# Mutating a nanobody against a hydroxyacylglutathione hydrolase C-terminal domain-containing protein

The target is a hydroxyacylglutathione hydrolase C-terminal domain-containing protein from Enterobacteriaceae.

Target sequence: SGGCGRLFEGTPSQMYQSLMKINSLPDDTLICCAHEYTLAIIKFALSILPHDSFINEYYRKVKELRVKKQMTLPVILKNERKINLFLRTEDIDLINEINKETILQQPEARFAWLRSKKDTF

Starting nanobody, numbered sequentially along the chain: QVQLQESGGGLVQAGGSLRLSCAASGSISSANQVGWYRQAPGKQREFVAISVGRYPFYAGSVKGRFTISRDNAKNTVYLQMNSLEPEDTAVYYCNVVIGKSQYWGQGTQVTVSA

The two are predicted to dock like this:
Amino acid sequence: SGGCGRLFEGTPSQMYQSLMKINSLPDDTLICCAHEYTLAIIKFALSILPHDSFINEYYRKVKELRVKKQMTLPVILKNERKINLFLRTEDIDLINEINKETILQQPEARFAWLRSKKDTF
Amino acid sequence: QVQLQESGGGLVQAGGSLRLSCAASGSISSANQVGWYRQAPGKQREFVAISVGRYPFYAGSVKGRFTISRDNAKNTVYLQMNSLEPEDTAVYYCNVVIGKSQYWGQGTQVTVSA
């Protein structure tokens, strides 16, 4: 895999700030991640939003690539914004899902909710 | 219905420290969020610090200086405020979210003099 580092877990605040900086970059920015990280993010996202059409289609594509051979799957930021729920803390579909359990007005709180769910995933 | 009572505010010189406390009338162990907000005269209430699960978050202006914590046995939420600046002058409000219900205290004044 040609130079894609793993995203390591820091404190939730550090992770949130790092993701917000990445989110400010242009749509066509390449996000190079280990394949295992991408699959983990997708599986988690579907555990929260099981009917999201983009995430389901993307999961199918990633599974097909894995069957053919292990390879680094570069992701443009435009697509990462749709599959990585940690970048969707202001998205109405995610907010509505959280609202089934609680009401968290700050995007940081919704980020922490996701982190807590992922910790027990 | 949970009632919240803030204490620990007051007048302090710049560079000083204060510890705010927020006593809850009922259990906060099941709270989805605990937090502190503040409102300066003529401004809207703004987020200062929140804790969701074990994950604290801070506004940029207070990061590294303020620490949120809680003691579930005492049903109390704390805000440790270090290296206070005149810009921190405000009424500080405790906030607790349990399920879909949100509870607020009446606020405690913090005044930081130059």
């Amino acid at each position: 895999s040609g130079g894609c580092g793993r995203l390591f877990e820091g404190t939730p605040s550090q992770m949130y700030q790092s993701l917000m900086k990445i989110n400010s970059l242009p749509d066509d920015t390449l996000i190079c991640c280990a394949h295992e990280y991408t699959l983990a993010i997708i599986k988690f996202a579907l555990s929260i939003l099981p009917h999201d059409s983009f995430i389901n289609e993307y999961y199918r594509k990633v599974k097909e690539l894995r069957v053919k051979k292990q390879m680094t799957l570069p992701v443009i930021l435009k697509n990462e914004r749709k599959i990585n729920l940690f970048l969707r803390t202001e998205d109405i579909d995610l907010i509505n899902e959280i609202n089934k359990e609680t009401i968290l007005q700050q995007p940081e709180a919704r980020f922490a909710w996701l982190r807590s769910k992922k910790d027990t995933f | 219905q949970v009632q919240l009572q803030e204490s620990g505010g007051g007048l302090v010189q710049a560079g000083g420290s204060l510890r705010l406390s927020c006593a809850a009338s009922g259990s906060i162990s099941s709270a989805n969020q605990v937090g502190w907000y503040r409102q300066a005269p003529g401004k809207q209430r703004e987020f200062v610090a929140i804790s969701v699960g074990r994950y604290p978050f801070y506004a940029g202006s207070v990061k590294g200086r303020f620490t949120i914590s809680r003691d579930n046995a005492k049903n109390t939420v704390y805000l440790q405020m270090n290296s206070l600046e005149p810009e921190d002058t405000a009424v500080y409000y405790c906030n607790v979210v349990i399920g879909k219900s949100q509870y607020w205290g009446q606020g405690t004044q913090v005044t930081v003099s130059a």

Every structure and binding outcome here is a computed prediction, with no experimental measurement behind it.

## Step 1: valine 52 to arginine

Predicted affinity for the target after mutating valine 52 to arginine is greatly reduced. The binder's Val52, in CDR2, rests against Ala109 and Ala112 on a target helix. The variant cannot be placed reliably, so its contacts are unknown, but a long, charged side chain probably fits poorly against this small nonpolar patch.

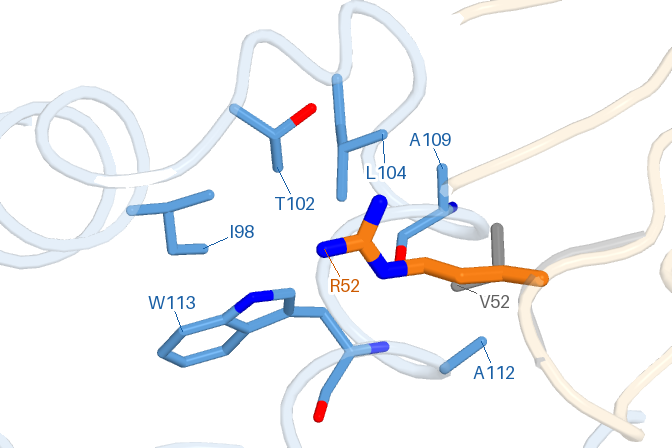
Valine 52 to arginine, overlaid on the earlier pose near target Leu104, Ala109, Ala112 and Trp113, with the old side chain gray, the new one orange and target residues blue. Here and below, any dashes link polar atoms that lie close in one sampled model; the discussion ignores those that don't recur across predictions.

## Step 2: tyrosine 55 to threonine

Introduced into the starting binder, tyrosine 55 to threonine is a predicted setback for binding. This CDR2 tyrosine lies against the target's Pro12, Ala112, Arg115 and Ser116 and hydrogen-bonds to its Asp119. The variant's binding mode is uncertain. Threonine keeps a hydroxyl but may be too short to reproduce those contacts in this design.

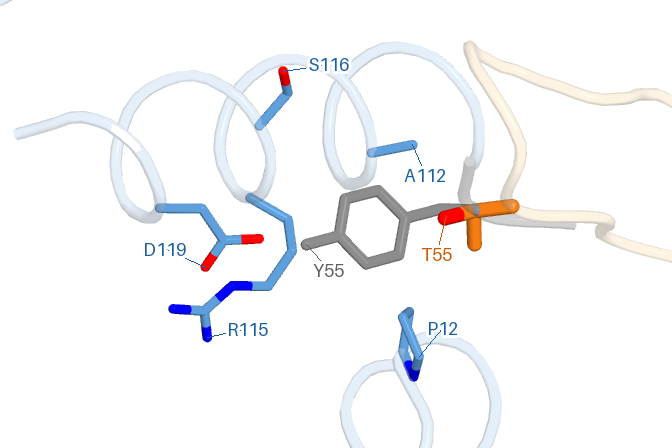
Tyrosine 55 to threonine, with target Pro12, Ala112, Arg115, Ser116 and Asp119.

## Step 3: isoleucine 50 to valine

What the isoleucine 50 to valine variant does to predicted binding, relative to the best design so far, is reduce it. Ile50, in CDR2, contacts the target's Gln106, Glu108 and Ala109. Valine is only one carbon smaller, yet no dependable complex emerges, which suggests that the extra reach helps fill this space.

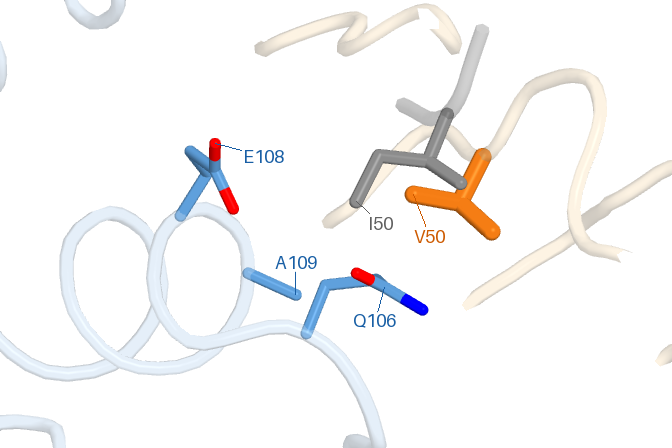
Isoleucine 50 to valine, beside target Gln106, Glu108 and Ala109.

## Step 4: valine 52 to isoleucine

For valine 52 to isoleucine, predicted binding is much lower. Isoleucine preserves the hydrophobic character that faces the target's Ala109 and Ala112, but the model again fails to settle on a placement. Since both arginine and isoleucine are larger than valine, limited room is a likelier shared explanation than charge.

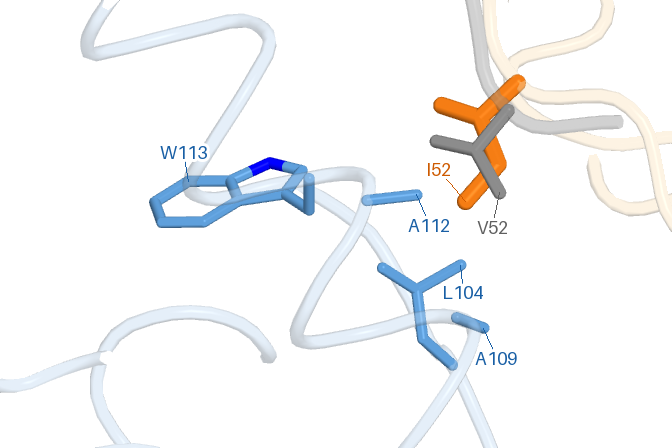
Valine 52 to isoleucine, among target Leu104, Ala109, Ala112 and Trp113.

## Step 5: asparagine 32 to leucine

Versus the best design so far, asparagine 32 to leucine is predicted to bind worse. Asn32, in CDR1, touches and hydrogen-bonds to Thr102 in a target loop. The leucine variant has no trustworthy pose. Its somewhat bulkier, entirely nonpolar side chain may be a poor match for a spot that accommodates a compact amide.

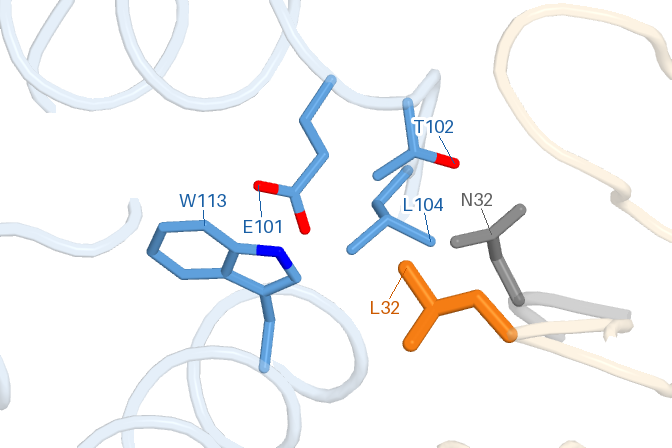
Asparagine 32 to leucine, near target Glu101, Thr102, Leu104 and Trp113.

## Step 6: tyrosine 55 to aspartate and valine 97 to alanine

Pairing tyrosine 55 to aspartate with valine 97 to alanine is worth a look, because it severely impairs predicted binding. The first mutation removes the ring and puts a negative charge near the target's Asp119. The second shortens a CDR3 residue that only grazes the target's Thr102 and Ile103. Charge repulsion is plausible, but the pose is unresolved and the two effects cannot be separated.

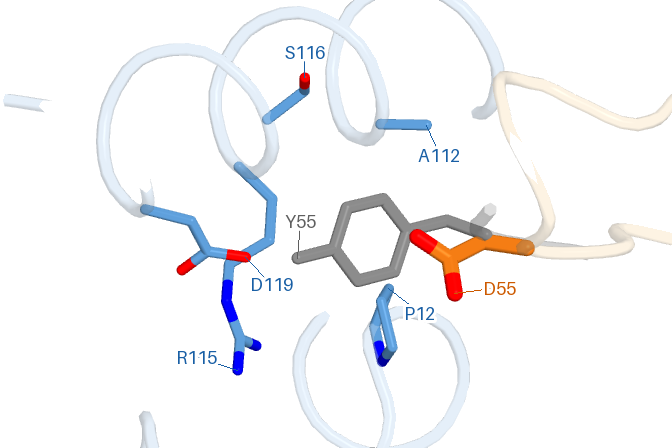
Tyrosine 55 to aspartate, with target Pro12, Ala112, Arg115, Ser116 and Asp119.

## Step 7: tyrosine 55 to valine

Predicted affinity after mutating tyrosine 55 to valine is sharply reduced, and the variant lacks a credible placement. Valine has neither the ring's broad surface nor a group that can hydrogen-bond to the target's Asp119. The similarly shaped threonine costs less, hinting that some polarity helps here.

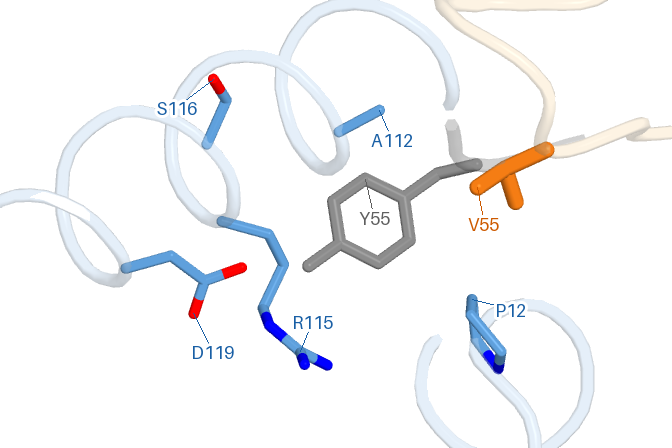
Tyrosine 55 to valine, with target Pro12, Ala112, Arg115, Ser116 and Asp119.

## Step 8: tyrosine 55 to glutamine

Introduced into the same binder, tyrosine 55 to glutamine is a setback for predicted binding. Glutamine is fairly long and can donate hydrogen bonds, but it gives no convincing complex either. The starting design seems to depend on tyrosine both covering the target surface around Ala112 and Arg115 and reaching Asp119.

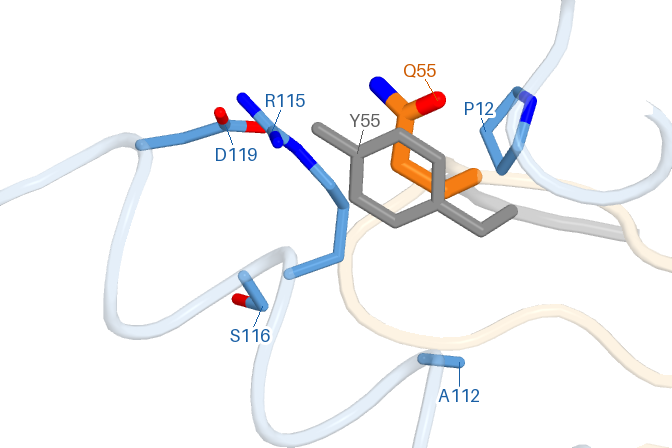
Tyrosine 55 to glutamine, with target Pro12, Ala112, Arg115, Ser116 and Asp119.

## Step 9: glycine 99 to threonine

What glycine 99 to threonine does to predicted binding is reduce it drastically. The binder's Gly99, in CDR3, hydrogen-bonds through its backbone to the target's Thr102. Threonine could in principle do the same, but its branched side chain may crowd this close approach or restrict the loop's shape. The variant's pose is too uncertain to tell.

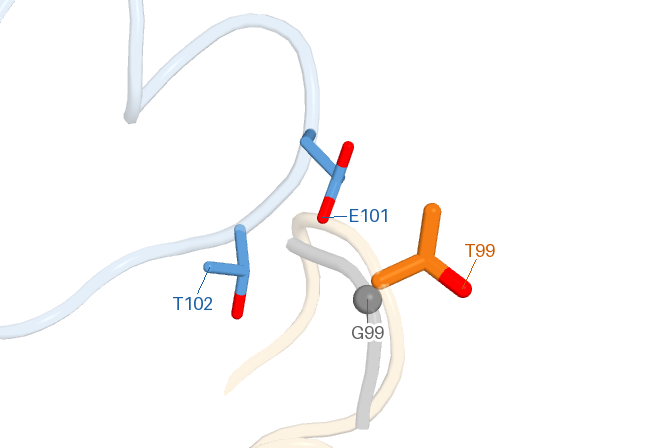
Glycine 99 to threonine, beside target Glu101 and Thr102.

## Step 10: phenylalanine 57 to isoleucine

For phenylalanine 57 to isoleucine, predicted binding is higher, and the mutation is carried forward. Phe57, in CDR2, spans the target's Pro12, Ser13, Tyr16, Glu108, Phe111 and Ala112, whereas isoleucine rests against Glu108 and Ala109. This narrower footprint does not explain the gain, though a smaller hydrophobic side chain may let the loop sit more comfortably.

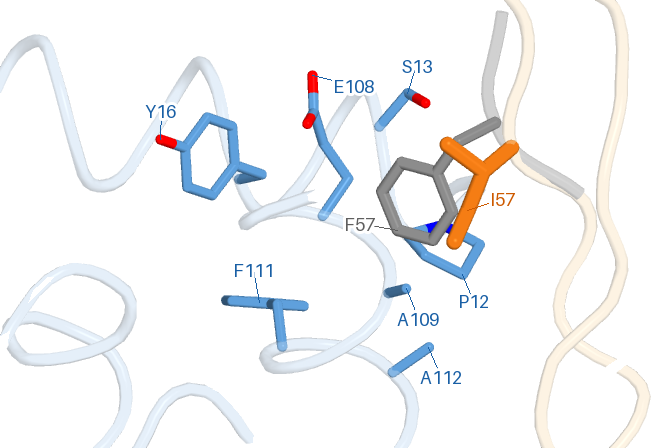
Phenylalanine 57 to isoleucine, among target Pro12, Ser13, Tyr16, Glu108, Ala109, Phe111 and Ala112.

## Step 11: tyrosine 58 to glycine

Versus the best design so far, which now contains Ile57, tyrosine 58 to glycine is predicted to bind better and is kept. The CDR2 tyrosine only brushes the target's Ser13, while glycine forms a backbone hydrogen bond to it.

The binder's Ile57 also gains contact with target Pro12 and Ser13, and its Lys100 hydrogen-bonds to the backbone of target Asn99, although its Ile50 loses touch with Gln106. Removing the ring probably lets CDR2 settle closer to the helix bearing Ser13.

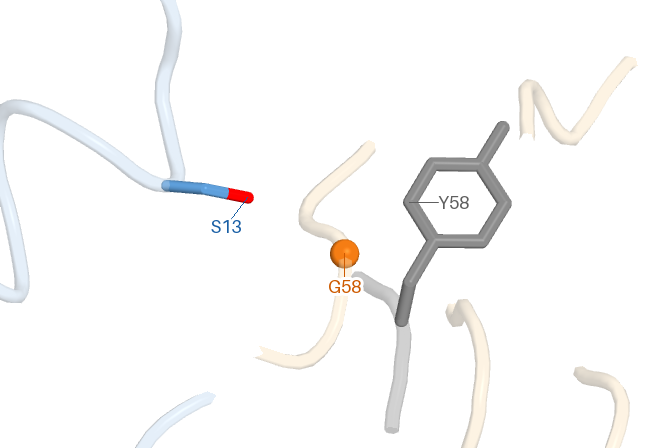
Tyrosine 58 to glycine, next to target Ser13.

## Step 12: glycine 53 to threonine

Glycine 53 to threonine is worth a look, because it hardly moves predicted binding. Gly53, in CDR2, makes only marginal contact with the target's Ser116, and threonine adds a hydrogen bond to it. Such a bond may do little more than replace one made with water. The mutation is not kept.

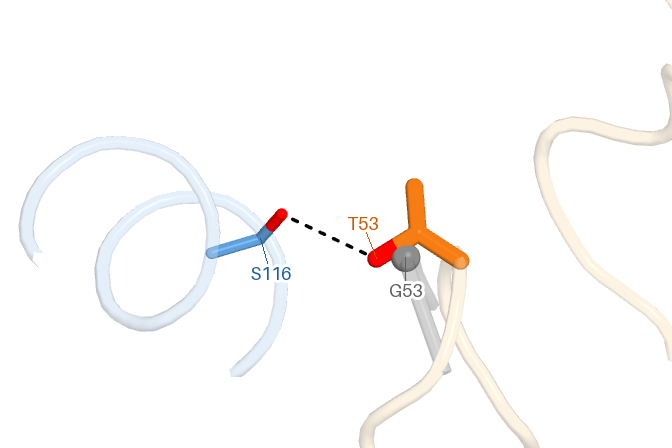
Glycine 53 to threonine, next to target Ser116.

## Step 13: tyrosine 55 to serine and proline 56 to serine

Predicted affinity after mutating tyrosine 55 to serine and proline 56 to serine is essentially unchanged, and neither is retained. Ser55 keeps the tyrosine's contacts with target Ala112 and Arg115, and also touches Ser116 and hydrogen-bonds to its backbone. Binder residue 56 skims the target's Pro12 either way. Elsewhere, the binder's Val52 reaches target Leu104, and its Arg54 backbone bonds to Ser116.

In the best design so far, Tyr55 no longer bonds to the target's Asp119, so there may be less to lose than in earlier steps. Removing the proline could also help the loop adjust.

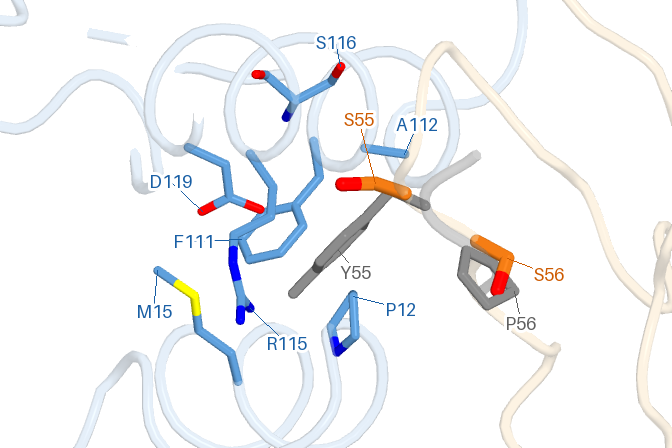
Tyrosine 55 to serine and proline 56 to serine, near target Pro12, Ala112, Arg115, Ser116 and Asp119.

## Step 14: isoleucine 57 to lysine

Introduced into this binder, isoleucine 57 to lysine is a major setback for predicted binding. Ile57 by now nestles among the target's Pro12, Ser13, Tyr16, Glu108 and Phe111. Lysine might seem a partner for Glu108, but no reliable complex forms in the model. Burying a charge among proline and aromatic rings probably costs more than a salt bridge could repay.

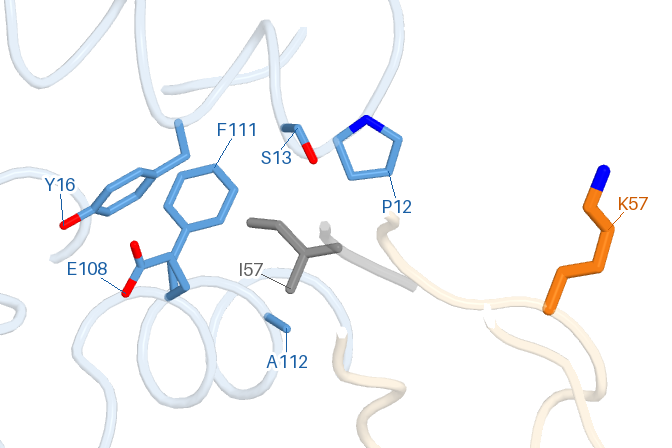
Isoleucine 57 to lysine, overlaid on the earlier pose among target Pro12, Ser13, Tyr16, Glu108 and Phe111.

## Step 15: asparagine 32 to tyrosine

What asparagine 32 to tyrosine does to predicted binding is reduce it greatly. At this stage the binder's Asn32 simply lies against target Thr102. Tyrosine keeps that contact and also touches and hydrogen-bonds to Glu101, so the contacts do not account for the loss. Taken with the leucine result, it suggests that bulk is unwelcome here.

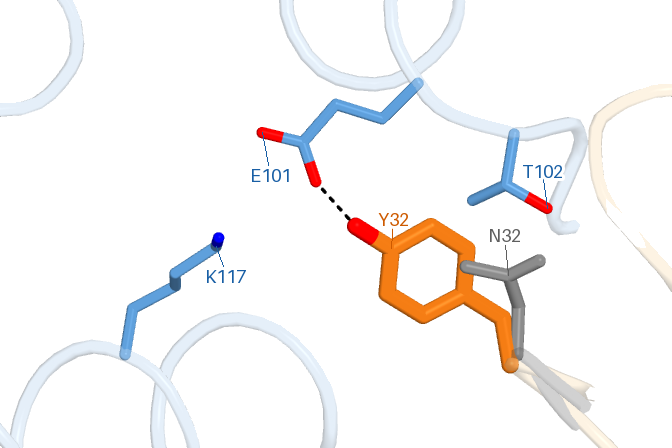
Asparagine 32 to tyrosine, near target Glu101, Thr102 and Lys117.

## Step 16: glycine 53 to leucine and glutamine 102 to tyrosine

For glycine 53 to leucine together with glutamine 102 to tyrosine, predicted binding is higher, and both are kept. Where glycine scarcely met the target's Ser116, Leu53 lies against Trp113 and Ser116 and makes a backbone hydrogen bond to the serine. In CDR3, the binder's Gln102 only grazed target Gln105, while Tyr102 presses against Ile103 and Gln105 and hydrogen-bonds to the backbone of both.

The binder's framework Tyr37 also gains a hydrogen bond to target Gln106, its Val52 meets Leu104, and its Lys100 meets Thr102. Its Gln33 and Ile50 lose contact with target Leu104 and Glu108, respectively. Both larger side chains plausibly cover underused surface, but neither can be credited alone.

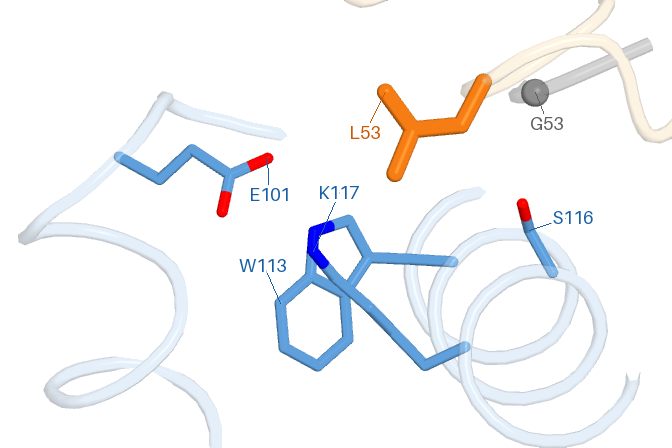
Glycine 53 to leucine, near target Glu101, Trp113, Ser116 and Lys117.

## What this target wants from a binder

The best design overall comes from step 16 and carries phenylalanine 57 to isoleucine, tyrosine 58 to glycine, glycine 53 to leucine and glutamine 102 to tyrosine. It is predicted to bind far better than the start, with a confidently modelled interface.

Final sequence: QVQLQESGGGLVQAGGSLRLSCAASGSISSANQVGWYRQAPGKQREFVAISVLRYPIGAGSVKGRFTISRDNAKNTVYLQMNSLEPEDTAVYYCNVVIGKSYYWGQGTQVTVSA

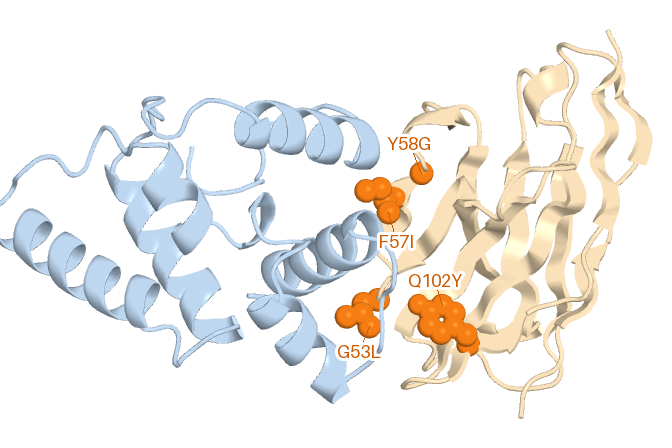
The whole final complex, with the target pale blue, the binder pale orange and side chains that differ from the start as orange spheres.

The predictions favor a CDR2 with closely fitted hydrophobic side chains: Ile50 against the target's Ala109, Val52 against its Ala109 and Ala112, and Ile57 between its Pro12 and Phe111. Glycine at binder position 58 allows a backbone bond to target Ser13. Tyrosine is the safest choice at 55, although serine is tolerated alongside Ser56 in a later design.

Along the target loop from Thr102 to Gln106, the predictions favor a compact Asn32 and a Gly99 that bonds through its backbone, with the binder's Tyr37, Phe47 and Lys100 adding contacts. Extra bulk is favored at binder positions 53 and 102, as leucine and tyrosine tested only together.

The predictions argue against enlarging binder residues 32, 52 or 99, shortening Ile50, or putting a positive charge at 52 or 57. They also discourage judging a mutation by an added hydrogen bond alone, since Thr53 gains one with no predicted benefit and Tyr32 gains one while predicted binding falls steeply.